# Fitting a nanobody to a helix-turn-helix domain

The surface this nanobody covers is mostly helical, with leucine, isoleucine and alanine side chains bordered by charged and polar ones. It belongs to a helix-turn-helix conjugative transposon-like domain-containing protein from Bacillales.

Target: MNIIDIRHYVKEAQRGDREKLATLIHQFEPRIRKCLWQTTPAERDDLRQELTLKLIEITLHYDTEKAPTITEFQALLHEKKP

Starting nanobody: EVQLQASGGGFVQPGGSLRLSCAASGATFSIGVMGWFRQAPGKEREFVSAIISRSPRRHYYADSVKGRFTISRDNSKNTVYLQMNSLRAEDTATYYCAWIGVPSGGDIYSYWGQGTQVTVSS

This is the structural model for those sequences.
Amino acid sequence: MNIIDIRHYVKEAQRGDREKLATLIHQFEPRIRKCLWQTTPAERDDLRQELTLKLIEITLHYDTEKAPTITEFQALLHEKKP
Amino acid sequence: EVQLQASGGGFVQPGGSLRLSCAASGATFSIGVMGWFRQAPGKEREFVSAIISRSPRRHYYADSVKGRFTISRDNSKNTVYLQMNSLRAEDTATYYCAWIGVPSGGDIYSYWGQGTQVTVSS
């Protein structure tokens, strides 16, 4: 997903488009897997749910009209991950 | 299967208040996000507010409604509320509630309620 696609997907998710929200979340799967690796298999489902919730929160609050660049959007995700 | 019913819409003067309710049935509130969206005629649907199922202190507002709208939740009744104060003509819209579920396995899912009309006019 390129920079233009990310902003478009965020706007569509903010309009209630579940499929674009899900696709946006899947872009972070490598980072999600890295976090899951650091916990037990029994706890991974709960952590995945928490990380997914956090990504939804960030996406719905992202200011696409006055927002910083996509680099700044990614920095917000790093700042809010456990 | 979750069913959502939004209610509490109506006709109100500018500066007035309304309280919307979104009652969920068919499934309990699990892990997910309960959100309010609105759509005015001729405009795209837009995010209004959301509350996190396990963290009710985590609630969020679009900039256009921040300070005027308050979202809250009553877990004992599976109901989410949107208190709308200082209403303006631009708040006129059909208001929808939606559940975005985050399952322990698999992809997110959503259910949408029928809308409730809010009309702010002199």

Every structure and every effect on binding described here is computed, not measured. Residues are numbered sequentially along each chain, without an antibody scheme. Each variant is made from and compared with the template, the best design so far. Residues belong to the nanobody unless identified as the target's.

## The CDR3 loop

What follows from glycine in place of Pro103, which only grazes target Gln49?

Prediction: The variant ranks better and becomes the template. Glycine also just brushes Gln49, but Ser104 and the Gly105 backbone now hydrogen-bond to target Asp45, and Ile108 reaches target Thr52. Some contacts go, including Val102's backbone bond to target Gln49. Removing the rigid ring probably lets the loop settle differently.

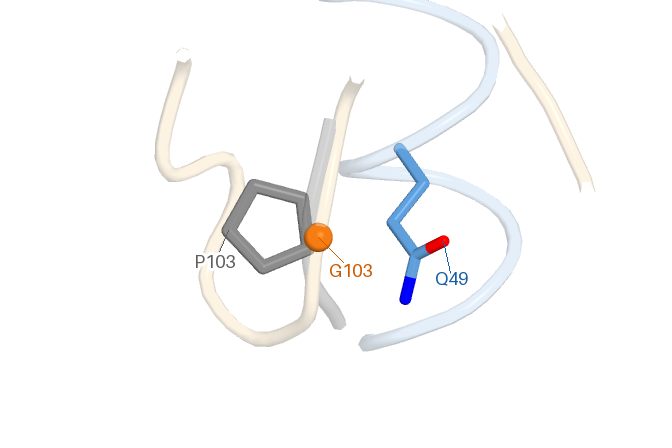
Glycine in place of Pro103 beside target Gln49, with the old side chain gray, the new residue orange and target residues blue. In every panel, a dashed line is a polar contact in that particular model; some don't hold up in repeat predictions, and the text doesn't count them.

Ile108 lies against target Leu21, Ala22, Thr52 and Ile56, and its backbone hydrogen-bonds to target Arg18. How does threonine in its place fare?

Prediction: Predicted affinity decreases sharply. The backbone bond survives, but the packing disappears, as do the loop's bonds to target Asp45. Threonine seems too small and polar for this largely hydrophobic patch.

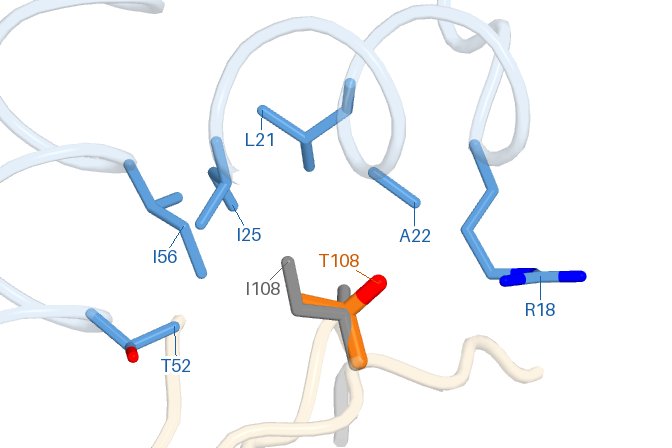
Threonine in place of Ile108, with target Arg18, Leu21, Ala22, Thr52 and Ile56.

Gly106 makes only faint contact with target Arg48 and Thr52. What does tryptophan in its place do?

Prediction: It is inferior by the score. Tryptophan hydrogen-bonds to target His26 and Glu29 and rests against target Ile32, Arg33 and Arg48. However, the loop releases target Asp45 and Ile108 leaves target Leu21, so accommodating the large ring may cost more than it returns.

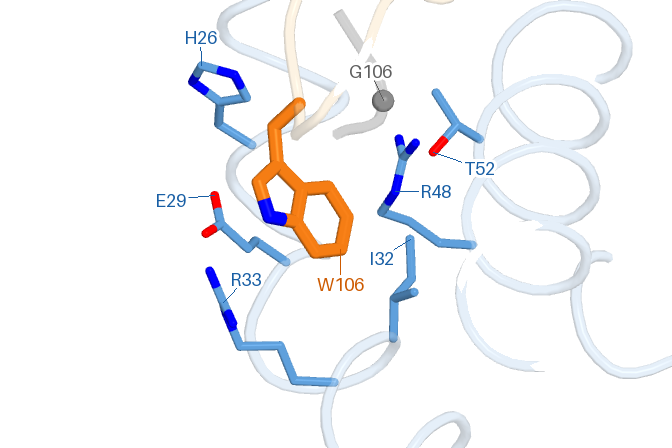
Tryptophan in place of Gly106, with target His26, Glu29, Ile32, Arg33 and Arg48.

What about arginine in place of Ser104, which bonds to target Asp45, together with glutamate in place of Ser110, which skims target Arg18?

Prediction: The pair ranks far worse. Arg104 forms a salt bridge with target Asp46, and Glu110 bonds to the backbone of target Arg18. Losing serine's bond to Asp45 may matter, but neither mutation can be blamed alone.

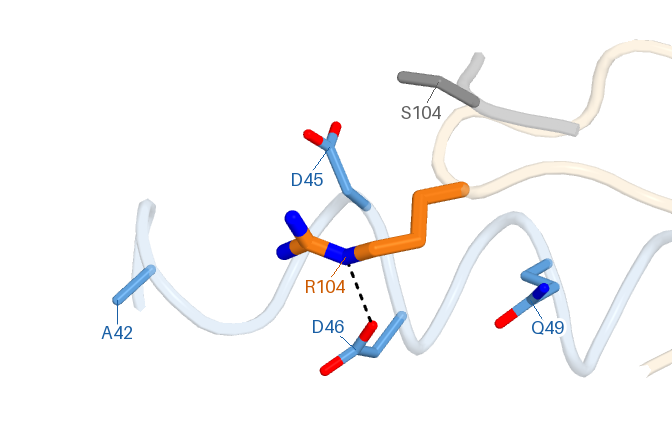
Arginine in place of Ser104, with target Asp45, Asp46 and Gln49.

## CDR1 and other contact positions

Ile31 leans on target Gln49 and Leu53. What comes of threonine in its place, with aspartate in place of Ser110 near target Arg18?

Prediction: The mutations are predicted to be tolerated, with no clear gain, so the template stays. Thr31 retains only the Leu53 contact, while Asp110 forms a salt bridge with target Arg18 and Arg54 pairs with target Asp46 and Glu50. New charge pairs may offset lost packing.

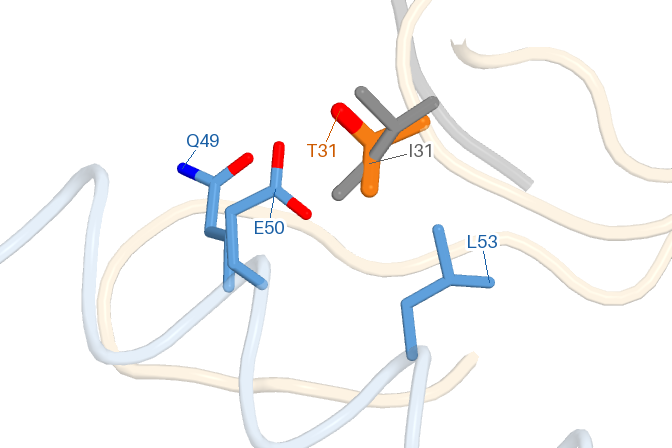
Threonine in place of Ile31, with target Gln49, Glu50 and Leu53.

Gly32 scarcely reaches target Leu53. How does serine in its place compare?

Prediction: It ranks worse. Serine finds no lasting partner, Val102 leaves target Leu53, and Ile108 loses its backbone bond to target Arg18, although Arg54 and Ser110 gain contacts. Glycine may permit a backbone shape that helps position CDR3.

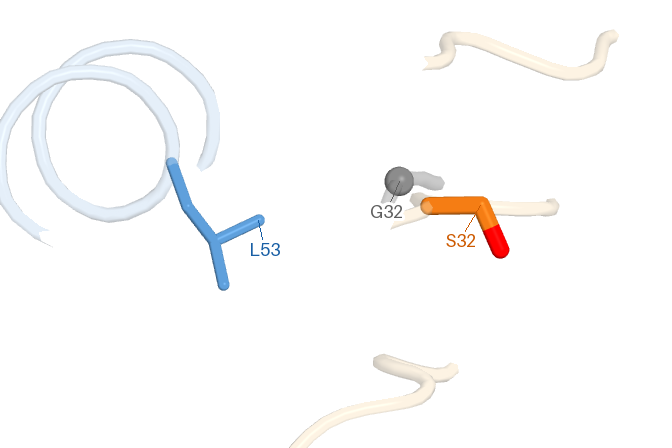
Serine in place of Gly32, with target Leu53.

Val33 lightly touches target Leu53, Ile56 and Leu60. What happens with leucine in its place, plus aspartate in place of Ser110 beside target Arg18?

Prediction: The ranking is about the same, and neither mutation is kept. Leu33 settles against target Leu60, and Asp110 again pairs with target Arg18. These added contacts do not explain the lack of improvement.

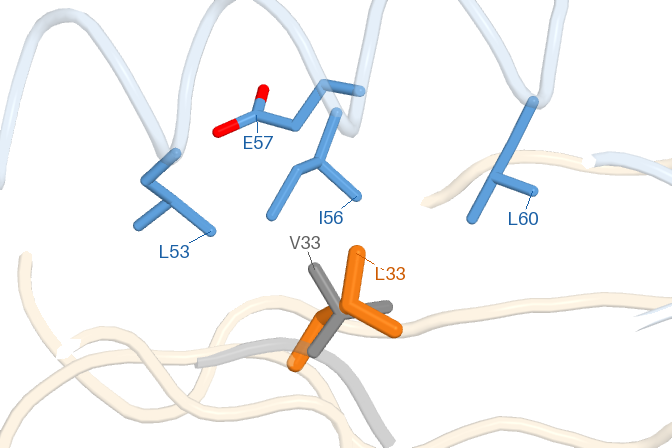
Leucine in place of Val33, with target Leu53, Ile56 and Leu60.

Thr28 has no stable target contact, while Ile52 in CDR2 meets target Leu53 and Glu57. What results from leucine in place of Thr28 and valine in place of Ile52?

Prediction: This variant is superior by the score, and both mutations enter the template. Leu28 stays off the target and Val52 keeps only Glu57, while Ile31 gains target Glu50 and Ser110 closes on target Arg18. The smaller valine may ease the fit, though the two mutations' contributions cannot be separated.

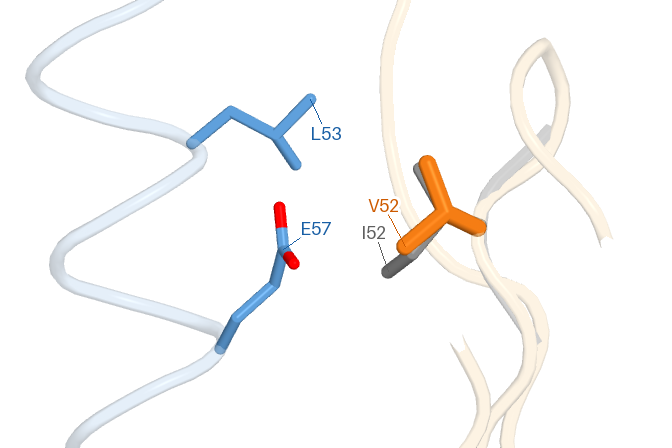
Valine in place of Ile52, with target Leu53 and Glu57.

## The middle of CDR3

What is the effect of glycine in place of Ile108, whose side chain covers target Leu21, Ala22, Thr52 and Ile56?

Prediction: The mutation is predicted to be severely damaging. No reliable binding arrangement emerges, which suggests that this side chain anchors the loop.

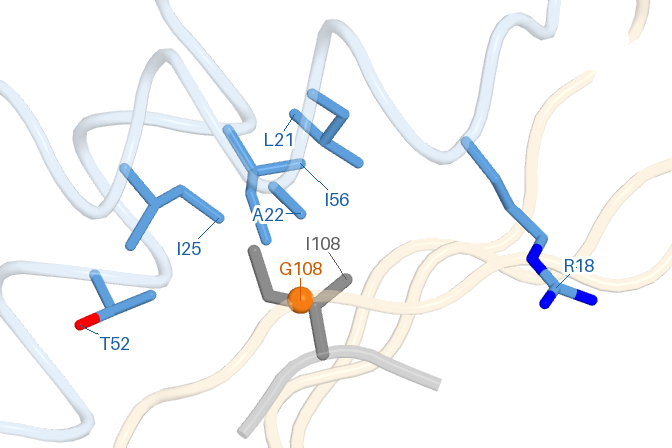
Glycine in place of Ile108, with target Leu21, Ala22, Thr52 and Ile56.

The Gly105 backbone bonds to target Asp45, and Gly106 grazes target Arg48 and Thr52. How do glutamine in place of Gly105 and lysine in place of Gly106 perform?

Prediction: Predicted affinity decreases. Lys106 forms a salt bridge with target Glu29 but approaches the target's positive Arg48. Gln105 has no steady partner, both Asp45 bonds vanish, and Ile108 shifts from target Leu21 and Ile56 to Ile25. Repulsion and loop rearrangement could both contribute.

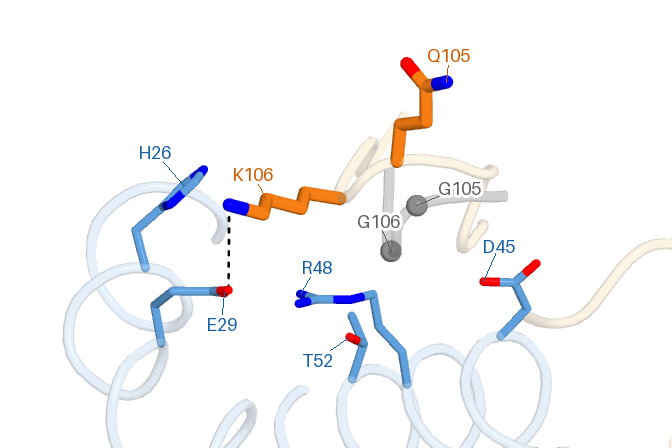
Glutamine in place of Gly105 and lysine in place of Gly106, with target Glu29, Asp45 and Arg48.

What about leucine alone in place of Gly106, at the fringe of target Arg48 and Thr52?

Prediction: It is roughly level by the score and is not carried forward. Leucine nestles against target His26, Glu29 and Ile32, and the loop trades its bonds to target Asp45 for backbone bonds to target Arg48. Unlike tryptophan, it leaves Ile108's packing intact, which may explain the difference.

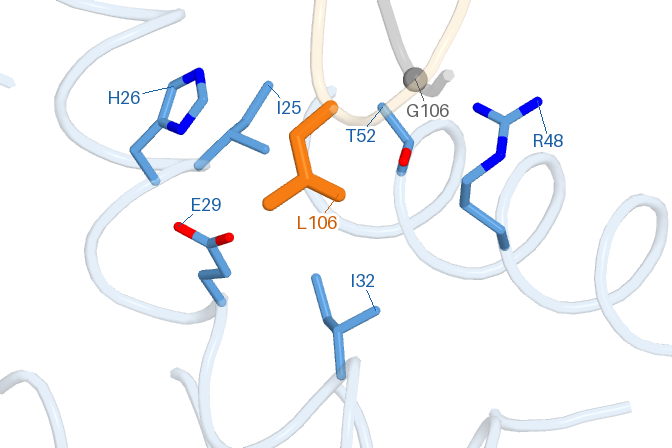
Leucine in place of Gly106, with target His26, Glu29, Ile32 and Arg48.

Ser104 bonds to target Asp45, and Ile108 occupies the patch around target Leu21. What follows from histidine in place of Ser104 and threonine in place of Ile108?

Prediction: The variant ranks worse. Both new residues make only glancing contacts, and the loop bonds to target Gln49 instead of Asp45. Given its earlier result alone, threonine is a likely cause.

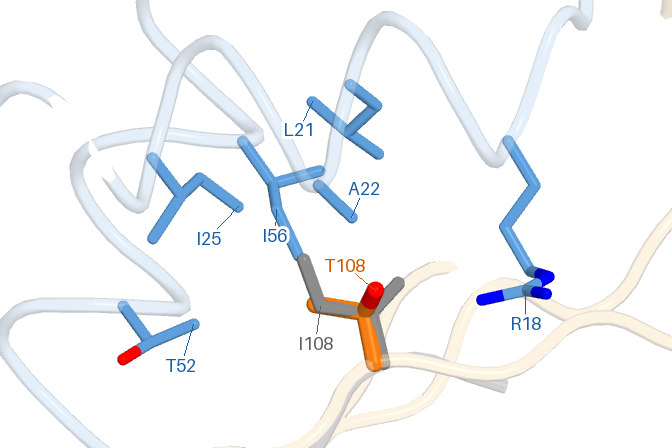
Threonine in place of Ile108, with target Arg18, Ala22, Ile25, Thr52 and Ile56.

Ile31 contacts target Gln49, Glu50 and Leu53, while Ile108 sits on the target's Leu21 patch. What if glycine takes the place of both?

Prediction: The result is far inferior by the score, and the nanobody cannot be placed with confidence. Glycine at 108 does this alone, so little is learned about position 31.

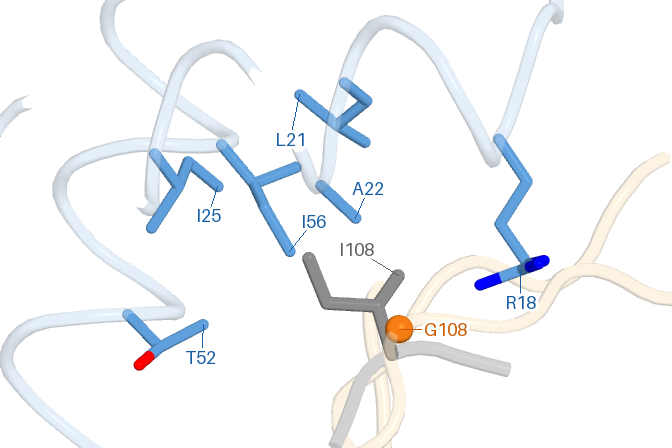
Glycine in place of Ile108, laid onto the template's pose, with target Leu21, Ala22, Thr52 and Ile56.

## CDR2

Val52 rests against target Glu57. How does leucine in its place rank?

Prediction: It ranks worse, even though leucine adds contact with target Leu53. The contacts do not explain this; the position may prefer side chains that branch next to the backbone, as valine and isoleucine do.

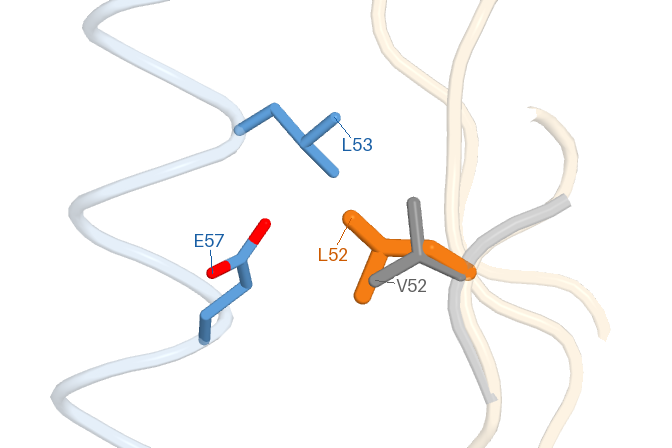
Leucine in place of Val52, with target Leu53 and Glu57.

Arg58 forms a salt bridge with target Glu57 but lies near the target's positive Lys54. What does phenylalanine in its place do?

Prediction: It is predicted to be damaging. The ring makes no persistent contact, suggesting that the salt bridge is worth more than relief from the nearby like charge.

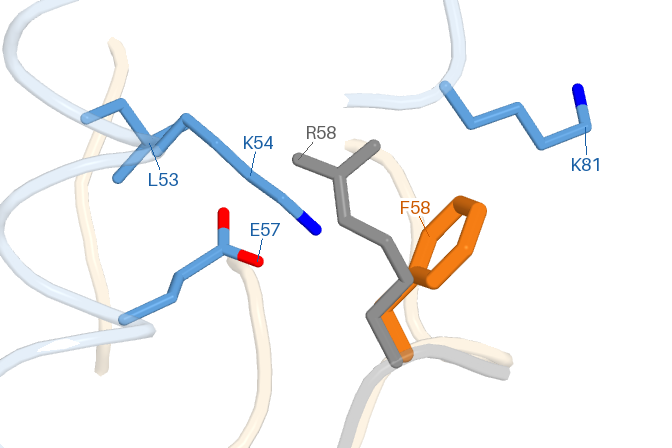
Phenylalanine in place of Arg58, with target Lys54 and Glu57.

## CDR3 at the hydrophobic patch

How does glutamate fare in place of Ile108, which lies on target Leu21, Ala22, Thr52 and Ile56 and bonds through its backbone to target Arg18?

Prediction: Predicted affinity decreases greatly. Glutamate touches target Leu21 and Ile25 but makes no salt bridge with Arg18, and the backbone bond is lost. Placing a charge on this nonpolar surface is probably costly.

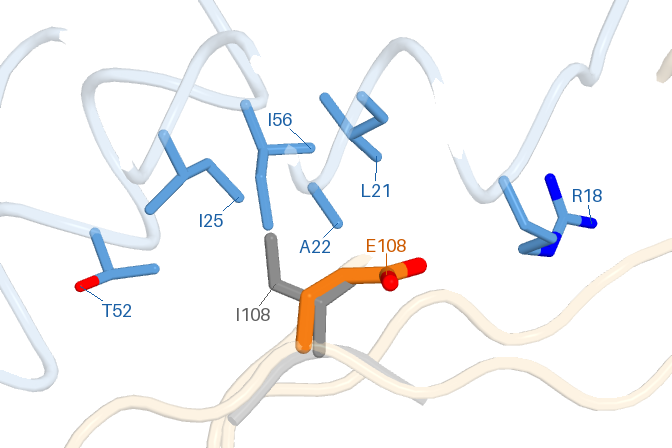
Glutamate in place of Ile108, with target Arg18, Leu21 and Ile25.

## The whole interface

The best design carries leucine in place of Thr28, valine in place of Ile52 and glycine in place of Pro103. It ranks far better than the start, and its interface is predicted with confidence.

Final nanobody: EVQLQASGGGFVQPGGSLRLSCAASGALFSIGVMGWFRQAPGKEREFVSAIVSRSPRRHYYADSVKGRFTISRDNSKNTVYLQMNSLRAEDTATYYCAWIGVGSGGDIYSYWGQGTQVTVSS

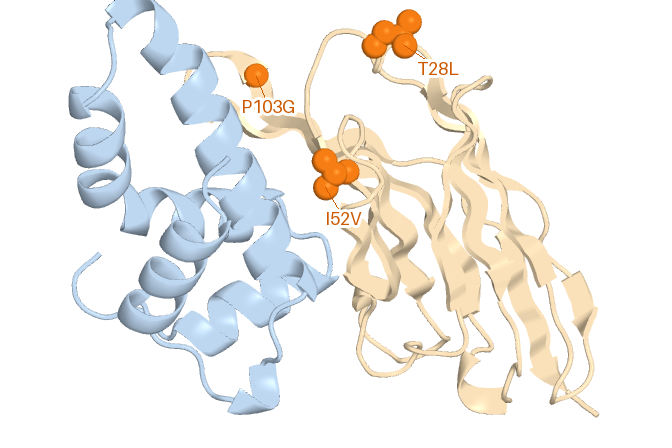
The final complex, with the target pale blue, the nanobody pale orange and side chains that differ from the start as orange spheres.

Above all, the predictions favor a sizeable hydrophobic side chain at 108, where isoleucine covers target Leu21, Ala22, Thr52 and Ile56. Ile31, Ile100 and Val102 extend the packing along the target helix from Gln49 to Ile56. The framework, untested here, covers target Gln14 to Gly16 through Phe37, Phe47 and their neighbors.

They also favor flexible glycine at 103, with small residues at 104 and 105 bonding to target Asp45, compact valine at 52 (tested only alongside Leu28), and positive Arg58 opposite target Glu57. They disfavor small, polar or charged replacements at 108, serine at 32, leucine at 52 and tryptophan at 106, where leucine is tolerated. Extra contacts alone do not reliably raise predicted affinity, particularly when they disturb Ile108.